# Strand and helix: mutations in a minibinder against octanoyltransferase

The target is octanoyltransferase from Gammaproteobacteria, an enzyme of lipoate synthesis. The surface covered here centers on an exposed strand edge, where a binder strand can line up and share backbone hydrogen bonds. Beside that edge runs a target helix studded with lysines and glutamates, so charge matters there. Greasy side chains and polar loops complete the patch.

Target sequence: MGMQEFTSERNQHTQDEIWFLEHEPVFTYGISSKENEMLFENSIPIIKTDRGGKGTYHGPGQLVIYALMDLKRRSLKPRIFIKAFYQVIFKSVVKYQANLKLIDADPGIYCDNKKLVSFGLKINRRGTYHGASINVSMNMDPWNQITICGDNDTQAIDLERLGSHVSLERLKEELKNNLSTRFV

The binder is a 72-residue minibinder. Its first strand lies along the target's strand from Asp16 to Leu21. Binder Leu8, Leu10 and Phe12 pair with it through their backbones, while binder Arg11 forms a salt bridge with target Glu17.

Starting binder: QRYTLRQLVLRFNDDGTLASETRIIPELDIEAKKKRTIIIIEFSDGEVFVEVIEKSITDPQEALIKFYRQYL

A model of the two together, with the target as the first chain:
Amino acid sequence: MGMQEFTSERNQHTQDEIWFLEHEPVFTYGISSKENEMLFENSIPIIKTDRGGKGTYHGPGQLVIYALMDLKRRSLKPRIFIKAFYQVIFKSVVKYQANLKLIDADPGIYCDNKKLVSFGLKINRRGTYHGASINVSMNMDPWNQITICGDNDTQAIDLERLGSHVSLERLKEELKNNLSTRFV
Amino acid sequence: QRYTLRQLVLRFNDDGTLASETRIIPELDIEAKKKRTIIIIEFSDGEVFVEVIEKSITDPQEALIKFYRQYL
């Protein structure tokens, strides 16, 4: 257990954190039951969530960023924080591909209608959790299985397929610098 | 469920400035046939702490999370 336990157990003295990680292969779904049969044939675990929405995939070569912040202690309004977080991520990836669009409605950063960054930041009374996932250099086959099942009609892409060979380490340093500057 | 060890954790002061950065480095010593995890905590004042967790831990990710919550 990690970020949900951190958020449920935080108090007024718990410092804010941002986590950078990768997941082992995993699908997450909210509501659809039919895709489970097809996804099980690939031996990738499926984790059902209590939120609605499209299915997604996490795996090696995807940089995951969890933002674990107490917005009330900082006197930050949720919408302002969300926009600033989106913009920090956008600033960090746009240098590697100029044709990116940030879309609020299906929150993410896209190139030619293909999803490069997925946003999933959540806010409750205790603080924020989740955040973003950036497709850097991934095995894209799991994404095709979601598309075949019909749960997600948006194609995914990664920075490598867009011609960028940035390392996860370099991207983490860029994000660290942009996060440290923006939230001071 | 499958989990990957956290790679970098940023911790912030109440005023929003960076307080510390922690890197978590899994290491396999092939000669000793041991797994270990190296935790390096660098504070904004330049102070550095290093912790080494030996492979006696069955779930090193869970142990690291508990350690961080108690001290960081």

Structures and binding outcomes alike are computed, not measured, and may be wrong. Each variant below is compared with the current lead, which at first is the starting binder.

## Tyr3→Phe, Leu5→Lys, Gly16→Ala

The thing to know about Tyr3→Phe, Leu5→Lys and Gly16→Ala together is that they are predicted to leave the interaction with the target alone. The lead stays. The first two sit on the binder's first strand, the third in the loop after it. Lys5 now meets target Glu22, an attraction of opposite charges, but binder Gln7 loses its hydrogen bonds to Phe20 and Glu22. Those changes may offset each other.

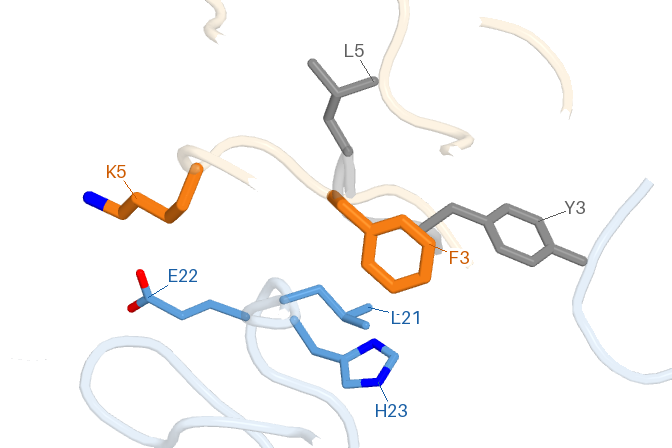
Tyr3→Phe and Leu5→Lys near target Leu21, Glu22 and His23, with the old side chains gray, the new ones orange and the target blue. Only one of the repeated predictions is pictured each time, with dashes for its possible hydrogen bonds; the description keeps to bonds found in a majority of the models.

## Tyr3→Arg, Glu21→Asp, Ile65→Met

Following Tyr3→Arg, Glu21→Asp and Ile65→Met, the target is predicted to be bound far worse than by the current lead, which is kept. In the lead, Glu21 on the binder's second strand forms a salt bridge with target Lys176. Aspartate keeps the charge on a shorter side chain, so it may reach that lysine less well. The variant's modelled pose is too uncertain to check this, or to separate the three mutations.

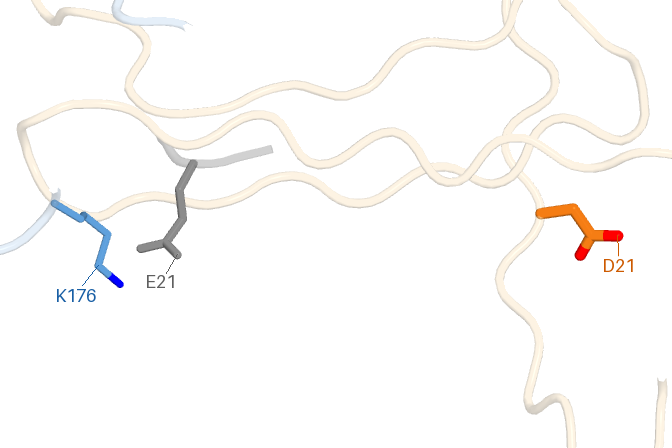
Glu21→Asp beside target Lys176.

## Lys35→Val, Val50→Thr, Tyr71→Phe

The Lys35→Val, Val50→Thr, Tyr71→Phe variant is predicted to bind the target far better, and becomes the current lead. Positions 35 and 50 touch nothing on the target before or after. Position 71, near the end of the binder's helix, goes from no steady contact to resting against target Leu21, with a backbone hydrogen bond to Tyr66. Losing tyrosine's hydroxyl may suit that greasy neighbor. The whole binder also shifts, so the gain can't be pinned on Phe71 alone.

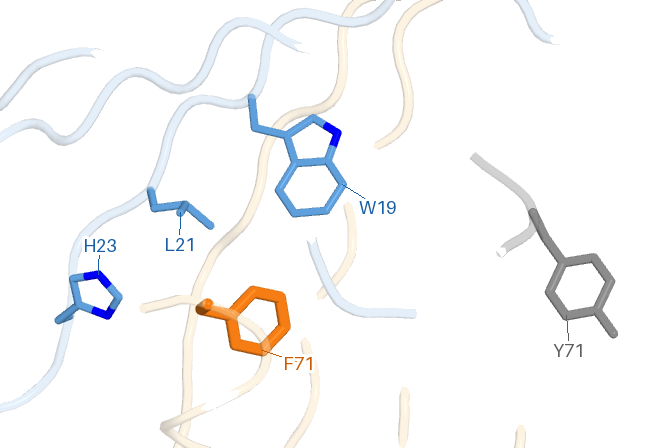
Tyr71→Phe near target Trp19, Leu21 and His23.

## Gln7→His, Asp15→Asn

Gln7→His with Asp15→Asn is expected to leave binding as it is, and the lead stands. On the first strand, Gln7 touches target Leu21; His7 touches Leu21 and Trp19, perhaps because its aromatic ring suits tryptophan. In the loop, Asn15 gives up a faint contact with target Arg182. Elsewhere, binder Thr4 loses its backbone hydrogen bond to Glu24, which may cancel the gain.

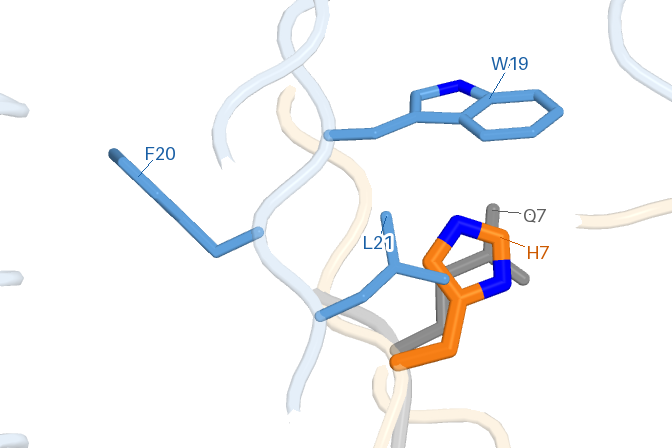
Gln7→His near target Trp19, Phe20 and Leu21.

## Leu8→Glu, Phe12→Ser, Ile30→Leu

Should Leu8→Glu, Phe12→Ser and Ile30→Leu be adopted, the target is predicted to be held about equally tightly, so the lead is unchanged. Leu8 lies against target Phe20. Glu8 keeps the backbone pairing there but swaps the greasy contact for salt bridges with Lys172 and Lys176, while sitting close to Glu169 and Glu173. That mix of attraction and repulsion may explain the even result. Ser12 keeps its pairing with Asp16 and adds a hydrogen bond to Arg74. Position 30 has no steady contact.

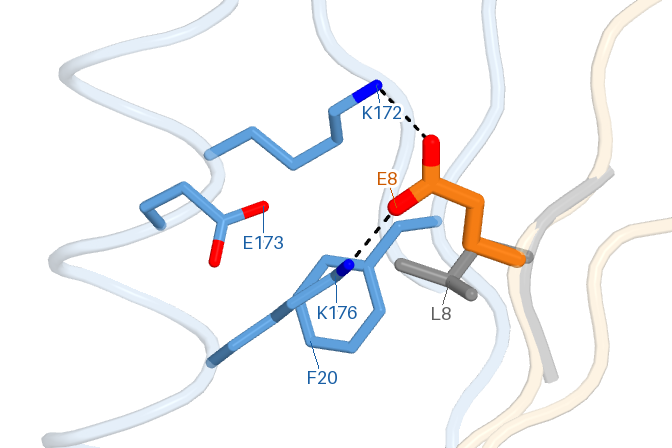
Leu8→Glu near target Phe20, Lys172, Glu173 and Lys176.

## Leu8→Phe, Asn13→Phe, Leu72→Glu

The thing to know about Leu8→Phe, Asn13→Phe and Leu72→Glu is that, combined, they are predicted to weaken the interaction with the target by a large margin. The lead stays. Leu72, the binder's last residue, nestles among target His23, Val26, Thr28, Ile47 and Thr49. Glu72 leaves them all, keeping only backbone pairing, with Met3 and Gln4. A charged side chain probably fits poorly in such a greasy spot. Phe8 still touches Phe20, and Phe13 makes only slight contacts.

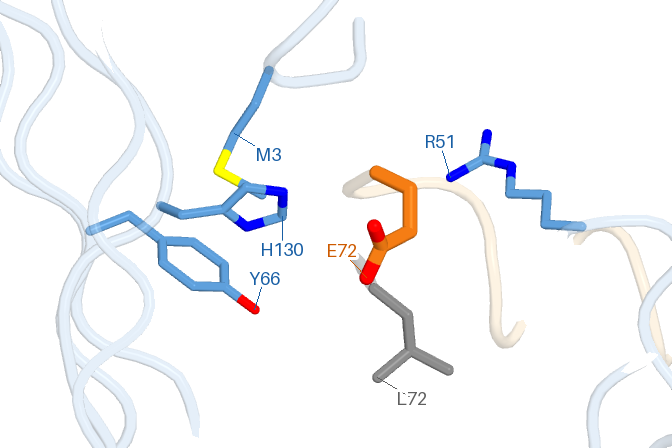
Leu72→Glu near target Met3, Arg51, Tyr66 and His130.

## Arg11→Met, Asp15→His, Arg69→Lys

Following Arg11→Met, Asp15→His and Arg69→Lys, the target is predicted to be bound far worse than by the current lead, which remains in place. Arg11 forms a salt bridge with target Glu17, and methionine, being uncharged, cannot. Arg69, on the helix, rests against Ile47 and hydrogen-bonds to the backbone of Lys48; lysine keeps the charge but is a different shape. The lost salt bridge may matter, but the new pose is too uncertain to show which mutation does the harm.

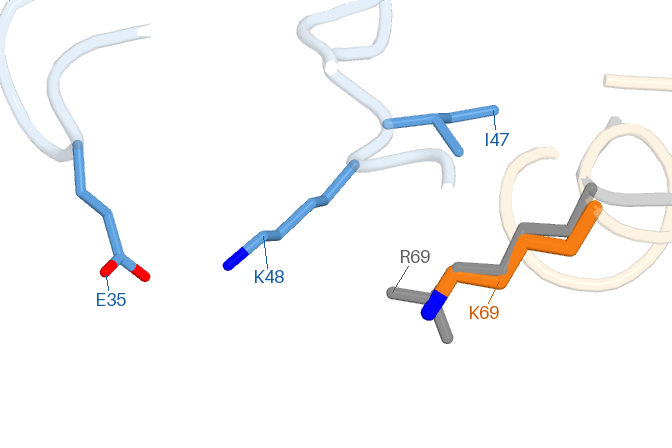
Arg69→Lys near target Glu35, Ile47 and Lys48.

## Leu8→Phe, Val9→Tyr

The Leu8→Phe, Val9→Tyr variant is predicted to bind the target far worse, so the lead holds. Both residues are on the first strand. Phe8 keeps its pairing and contact with target Phe20 and adds Lys172; Tyr9 still touches Glu17 and Trp19, as Val9 does. Binder Thr4 loses its hydrogen bond to Glu24, and Leu10 its contact with Ile18. These modest changes don't explain so large a drop, though the added bulk may contribute.

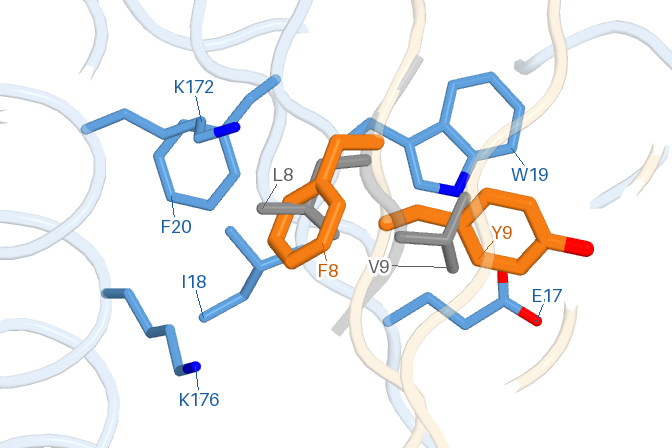
Leu8→Phe and Val9→Tyr near target Glu17, Ile18, Trp19, Phe20, Lys172 and Lys176.

## Arg6→Tyr, Leu8→Ala

Arg6→Tyr with Leu8→Ala is expected to weaken binding, and the lead is kept. Tyr6 gains backbone pairing with target Glu22, where Arg6 made only slight contacts. Ala8 still pairs with and touches Phe20, but its smaller side chain probably covers less of it. Farther off, binder Asp14 loses its salt bridge with Arg73, and Arg69 its hydrogen bond to Lys48. The two mutations can't be told apart.

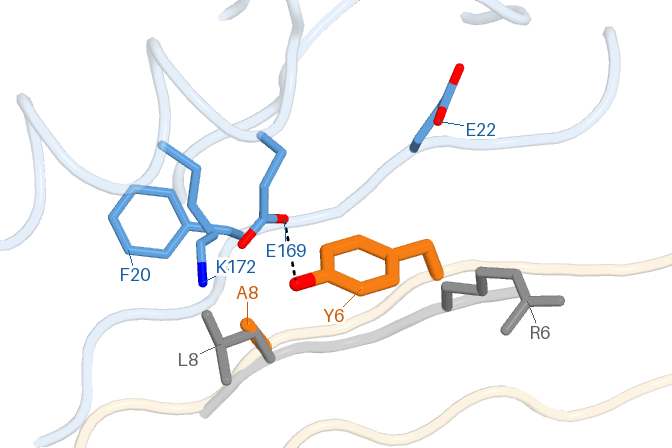
Arg6→Tyr and Leu8→Ala near target Phe20, Glu22, Glu169 and Lys172.

## Leu8→Arg, Arg11→Phe, Asp14→Ala

Should Leu8→Arg, Arg11→Phe and Asp14→Ala be adopted, the target is predicted to be held more weakly; the lead does not change. Arg8 gains a salt bridge with target Glu173 but sits near the like charge of Lys176. Phe11 touches Gln15 and Glu17 without Arg11's salt bridge to Glu17, and Ala14 drops Asp14's salt bridge with Arg73. Two charge pairs lost for one gained may account for the result.

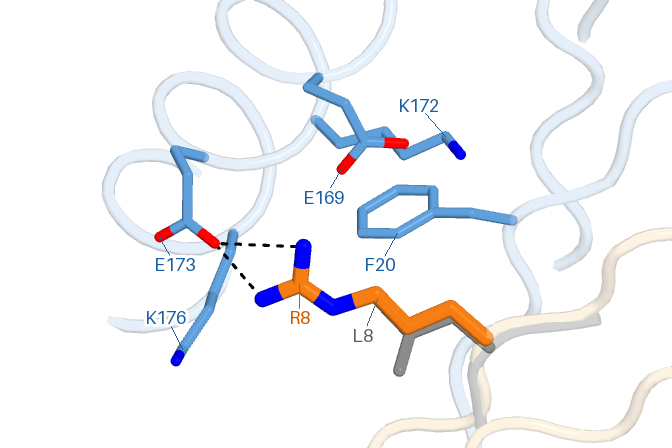
Leu8→Arg near target Phe20, Glu169, Lys172, Glu173 and Lys176.

## Leu5→Arg, Gln7→Val, Leu10→Lys

The thing to know about Leu5→Arg, Gln7→Val and Leu10→Lys is that the trio is predicted to leave the interaction with the target about as it was. The lead stands. Arg5 trades contact with target Leu21 and His23 for a hydrogen bond to His23. Val7 still touches Leu21. Lys10 keeps its backbone pairing with Ile18 but loses Phe20 and sits near Lys176, a like charge. The preserved pairing may help this strand absorb the changes.

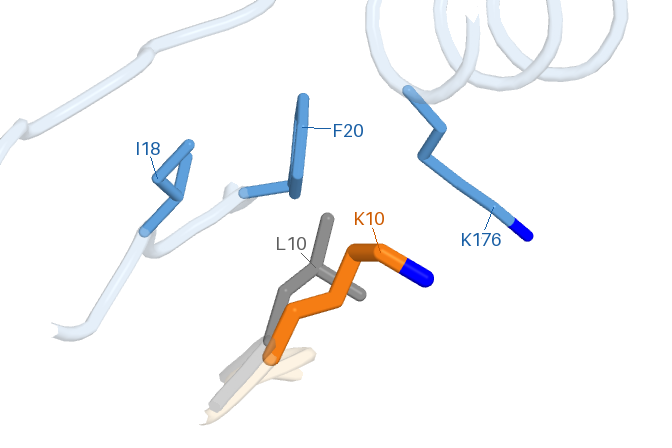
Leu10→Lys near target Ile18, Phe20 and Lys176.

## Phe12→Ser, Asp14→Pro, Ile24→Arg

Following Phe12→Ser, Asp14→Pro and Ile24→Arg, the target is predicted to be bound better than by the current lead, and this variant replaces it. Phe12 touches target Ile18 and Ser180; Ser12 gives those up, keeps its pairing with Asp16 and hydrogen-bonds to Arg74. Pro14 loses the salt bridge with Arg73 but rests against it and His13. Position 24 has no steady contact. Small, polar Ser12 may suit Arg74, yet it made the same bond earlier without a gain, so the credit stays shared.

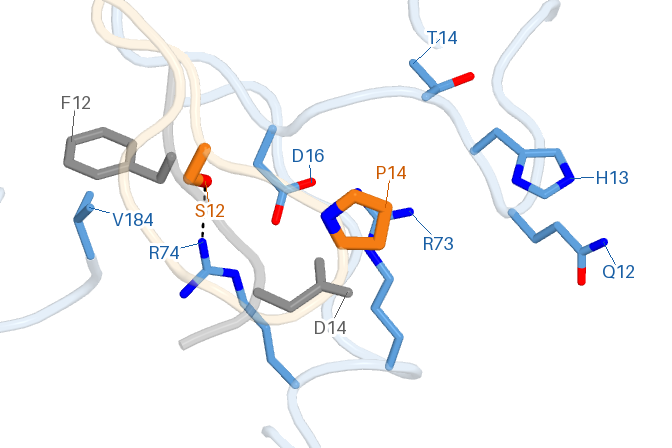
Phe12→Ser and Asp14→Pro near target Gln12, His13, Thr14, Asp16, Arg73, Arg74 and Val184.

## Leu5→Val, Leu8→Glu

The Leu5→Val, Leu8→Glu variant is predicted to bind the target better, and becomes the current lead. Val5 touches target Leu21 and Glu22 more lightly than Leu5 did. Glu8 gives up contact with Phe20 but keeps its backbone pairing, and forms salt bridges with Lys172 and Lys176. Those opposite charges may help, despite nearby Glu169 and Glu173. Neither mutation is tested alone here.

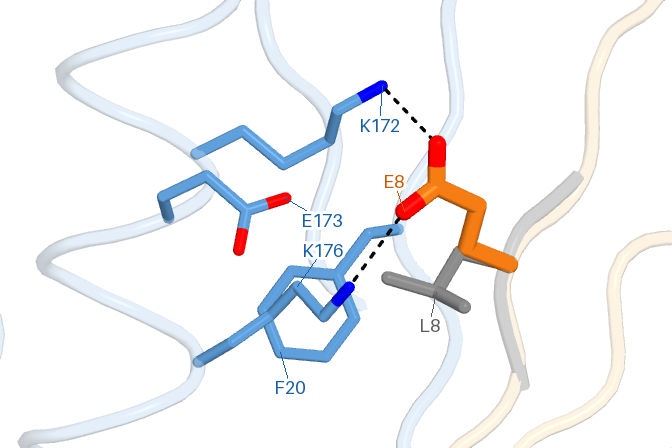
Leu8→Glu near target Phe20, Lys172, Glu173 and Lys176.

## Glu8→Leu, Asn13→His, Ile65→Tyr

Glu8→Leu with Asn13→His and Ile65→Tyr is expected to leave binding much as it is, so the lead stays. Leu8 regains target Phe20 and loses both salt bridges. His13 and Tyr65 keep their predecessors' contacts, with Gln15 and Met38. Greasy contact and charge pairing may be worth about the same at position 8, unless the companions mask a difference.

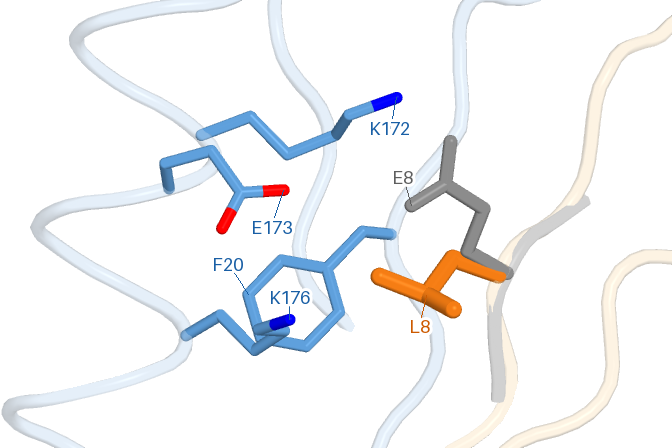
Glu8→Leu near target Phe20, Lys172, Glu173 and Lys176.

## Arg2→Trp, Tyr3→Val, Arg6→Lys

Should Arg2→Trp, Tyr3→Val and Arg6→Lys be adopted, the target is predicted to be held far more weakly, and the lead is kept. Tyr3 rests against target Glu24, which smaller Val3 only grazes. Trp2 touches Glu24 as slightly as Arg2 did, while Lys6 gains backbone pairing with Glu22. Binder Tyr68 also loses its contacts with Glu24 and Pro25. The loss around Glu24 may be part of the cause, but no single mutation is isolated.

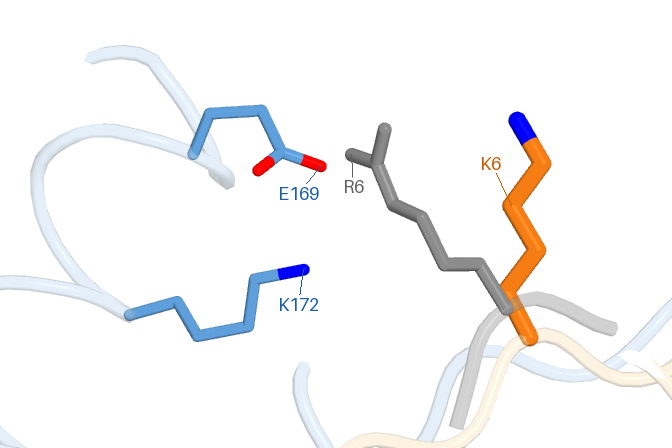
Arg6→Lys near target Glu169 and Lys172.

## Ser12→Glu, Phe71→Leu, Leu72→Gln

The thing to know about Ser12→Glu, Phe71→Leu and Leu72→Gln is that together they are predicted to weaken the interaction with the target greatly. The lead remains. Glu12 gains a salt bridge with target Arg74, and Leu71 still touches Leu21. Gln72 keeps its backbone pairing with Met3 but loses His23, Thr28, Ile47 and Thr49. A polar side chain probably suits that pocket less well than leucine.

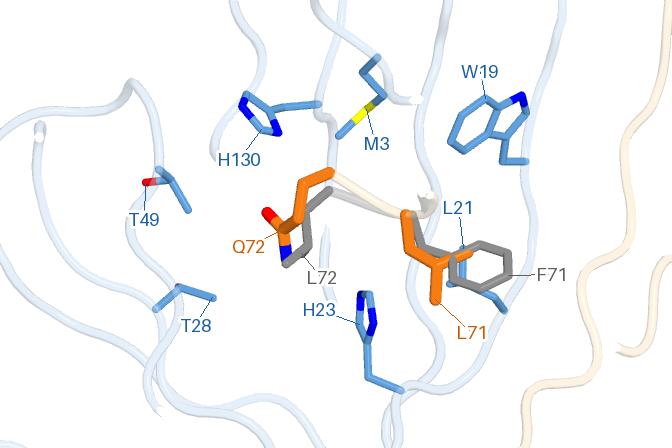
Phe71→Leu and Leu72→Gln near target Met3, Trp19, Leu21, His23, Thr28, Thr49 and His130.

## Leu18→Glu, Gln61→Glu, Leu72→His

Following Leu18→Glu, Gln61→Glu and Leu72→His, the target is predicted to be bound far worse than by the current lead, which stays. His72 still touches target His23 and Thr28 but loses Ile47, Thr49 and the pairing with Met3. Glu18 gives up Leu18's greasy contact with Val184, and Glu61 still touches Met38. Putting more polar side chains at two greasy contacts may explain the drop, though their shares are unknown.

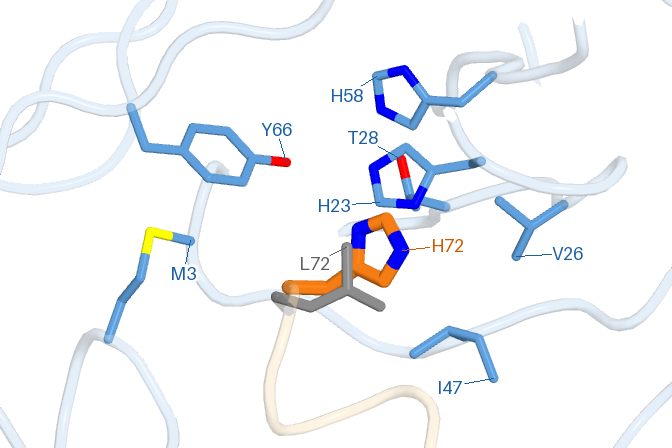
Leu72→His near target Met3, His23, Val26, Thr28, Ile47, His58 and Tyr66.

## The final design and what this target wants

The best design overall is the Leu5→Val, Leu8→Glu variant, which also carries the mutations at positions 12, 14, 24, 35, 50 and 71. It is predicted to bind far better than the starting binder.

Final binder: QRYTVRQEVLRSNPDGTLASETRRIPELDIEAKKVRTIIIIEFSDGEVFTEVIEKSITDPQEALIKFYRQFL

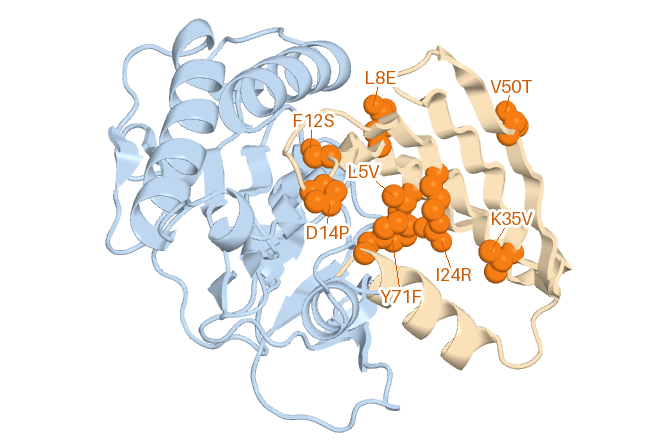
The whole final complex, with the target pale blue, the binder pale orange and the side chains that differ from the start shown as orange spheres.

The predictions favor a binder that holds two areas at once. Along the target's strand edge, backbone pairing by positions 8, 10 and 12 forms the frame. Position 8 accepts leucine or glutamate, the latter facing Lys172 and Lys176; phenylalanine, alanine and arginine appear only in weaker variants. Position 12 does well as small, polar serine, and position 10 tolerates lysine as well as leucine. Arginine is the safer choice at position 11, opposite Glu17, since both uncharged replacements came in losing combinations.

The second area takes the end of the binder's helix and its last residue. Position 72 gives the most consistent lesson: it wants greasy leucine among His23, Thr28, Ile47 and Thr49. Glutamate, glutamine and histidine there all came with large predicted losses, though always alongside other mutations. Phenylalanine at 71 and arginine at 69 look worth keeping, on thinner evidence.

What to avoid, then, is polar or charged side chains in the Leu72 pocket, and giving up the charge pairs with Glu17 and Lys176 without good reason. Positions 5 and 7 seem more forgiving. Because most mutations were tested in groups, these are leanings to test one at a time, not rules.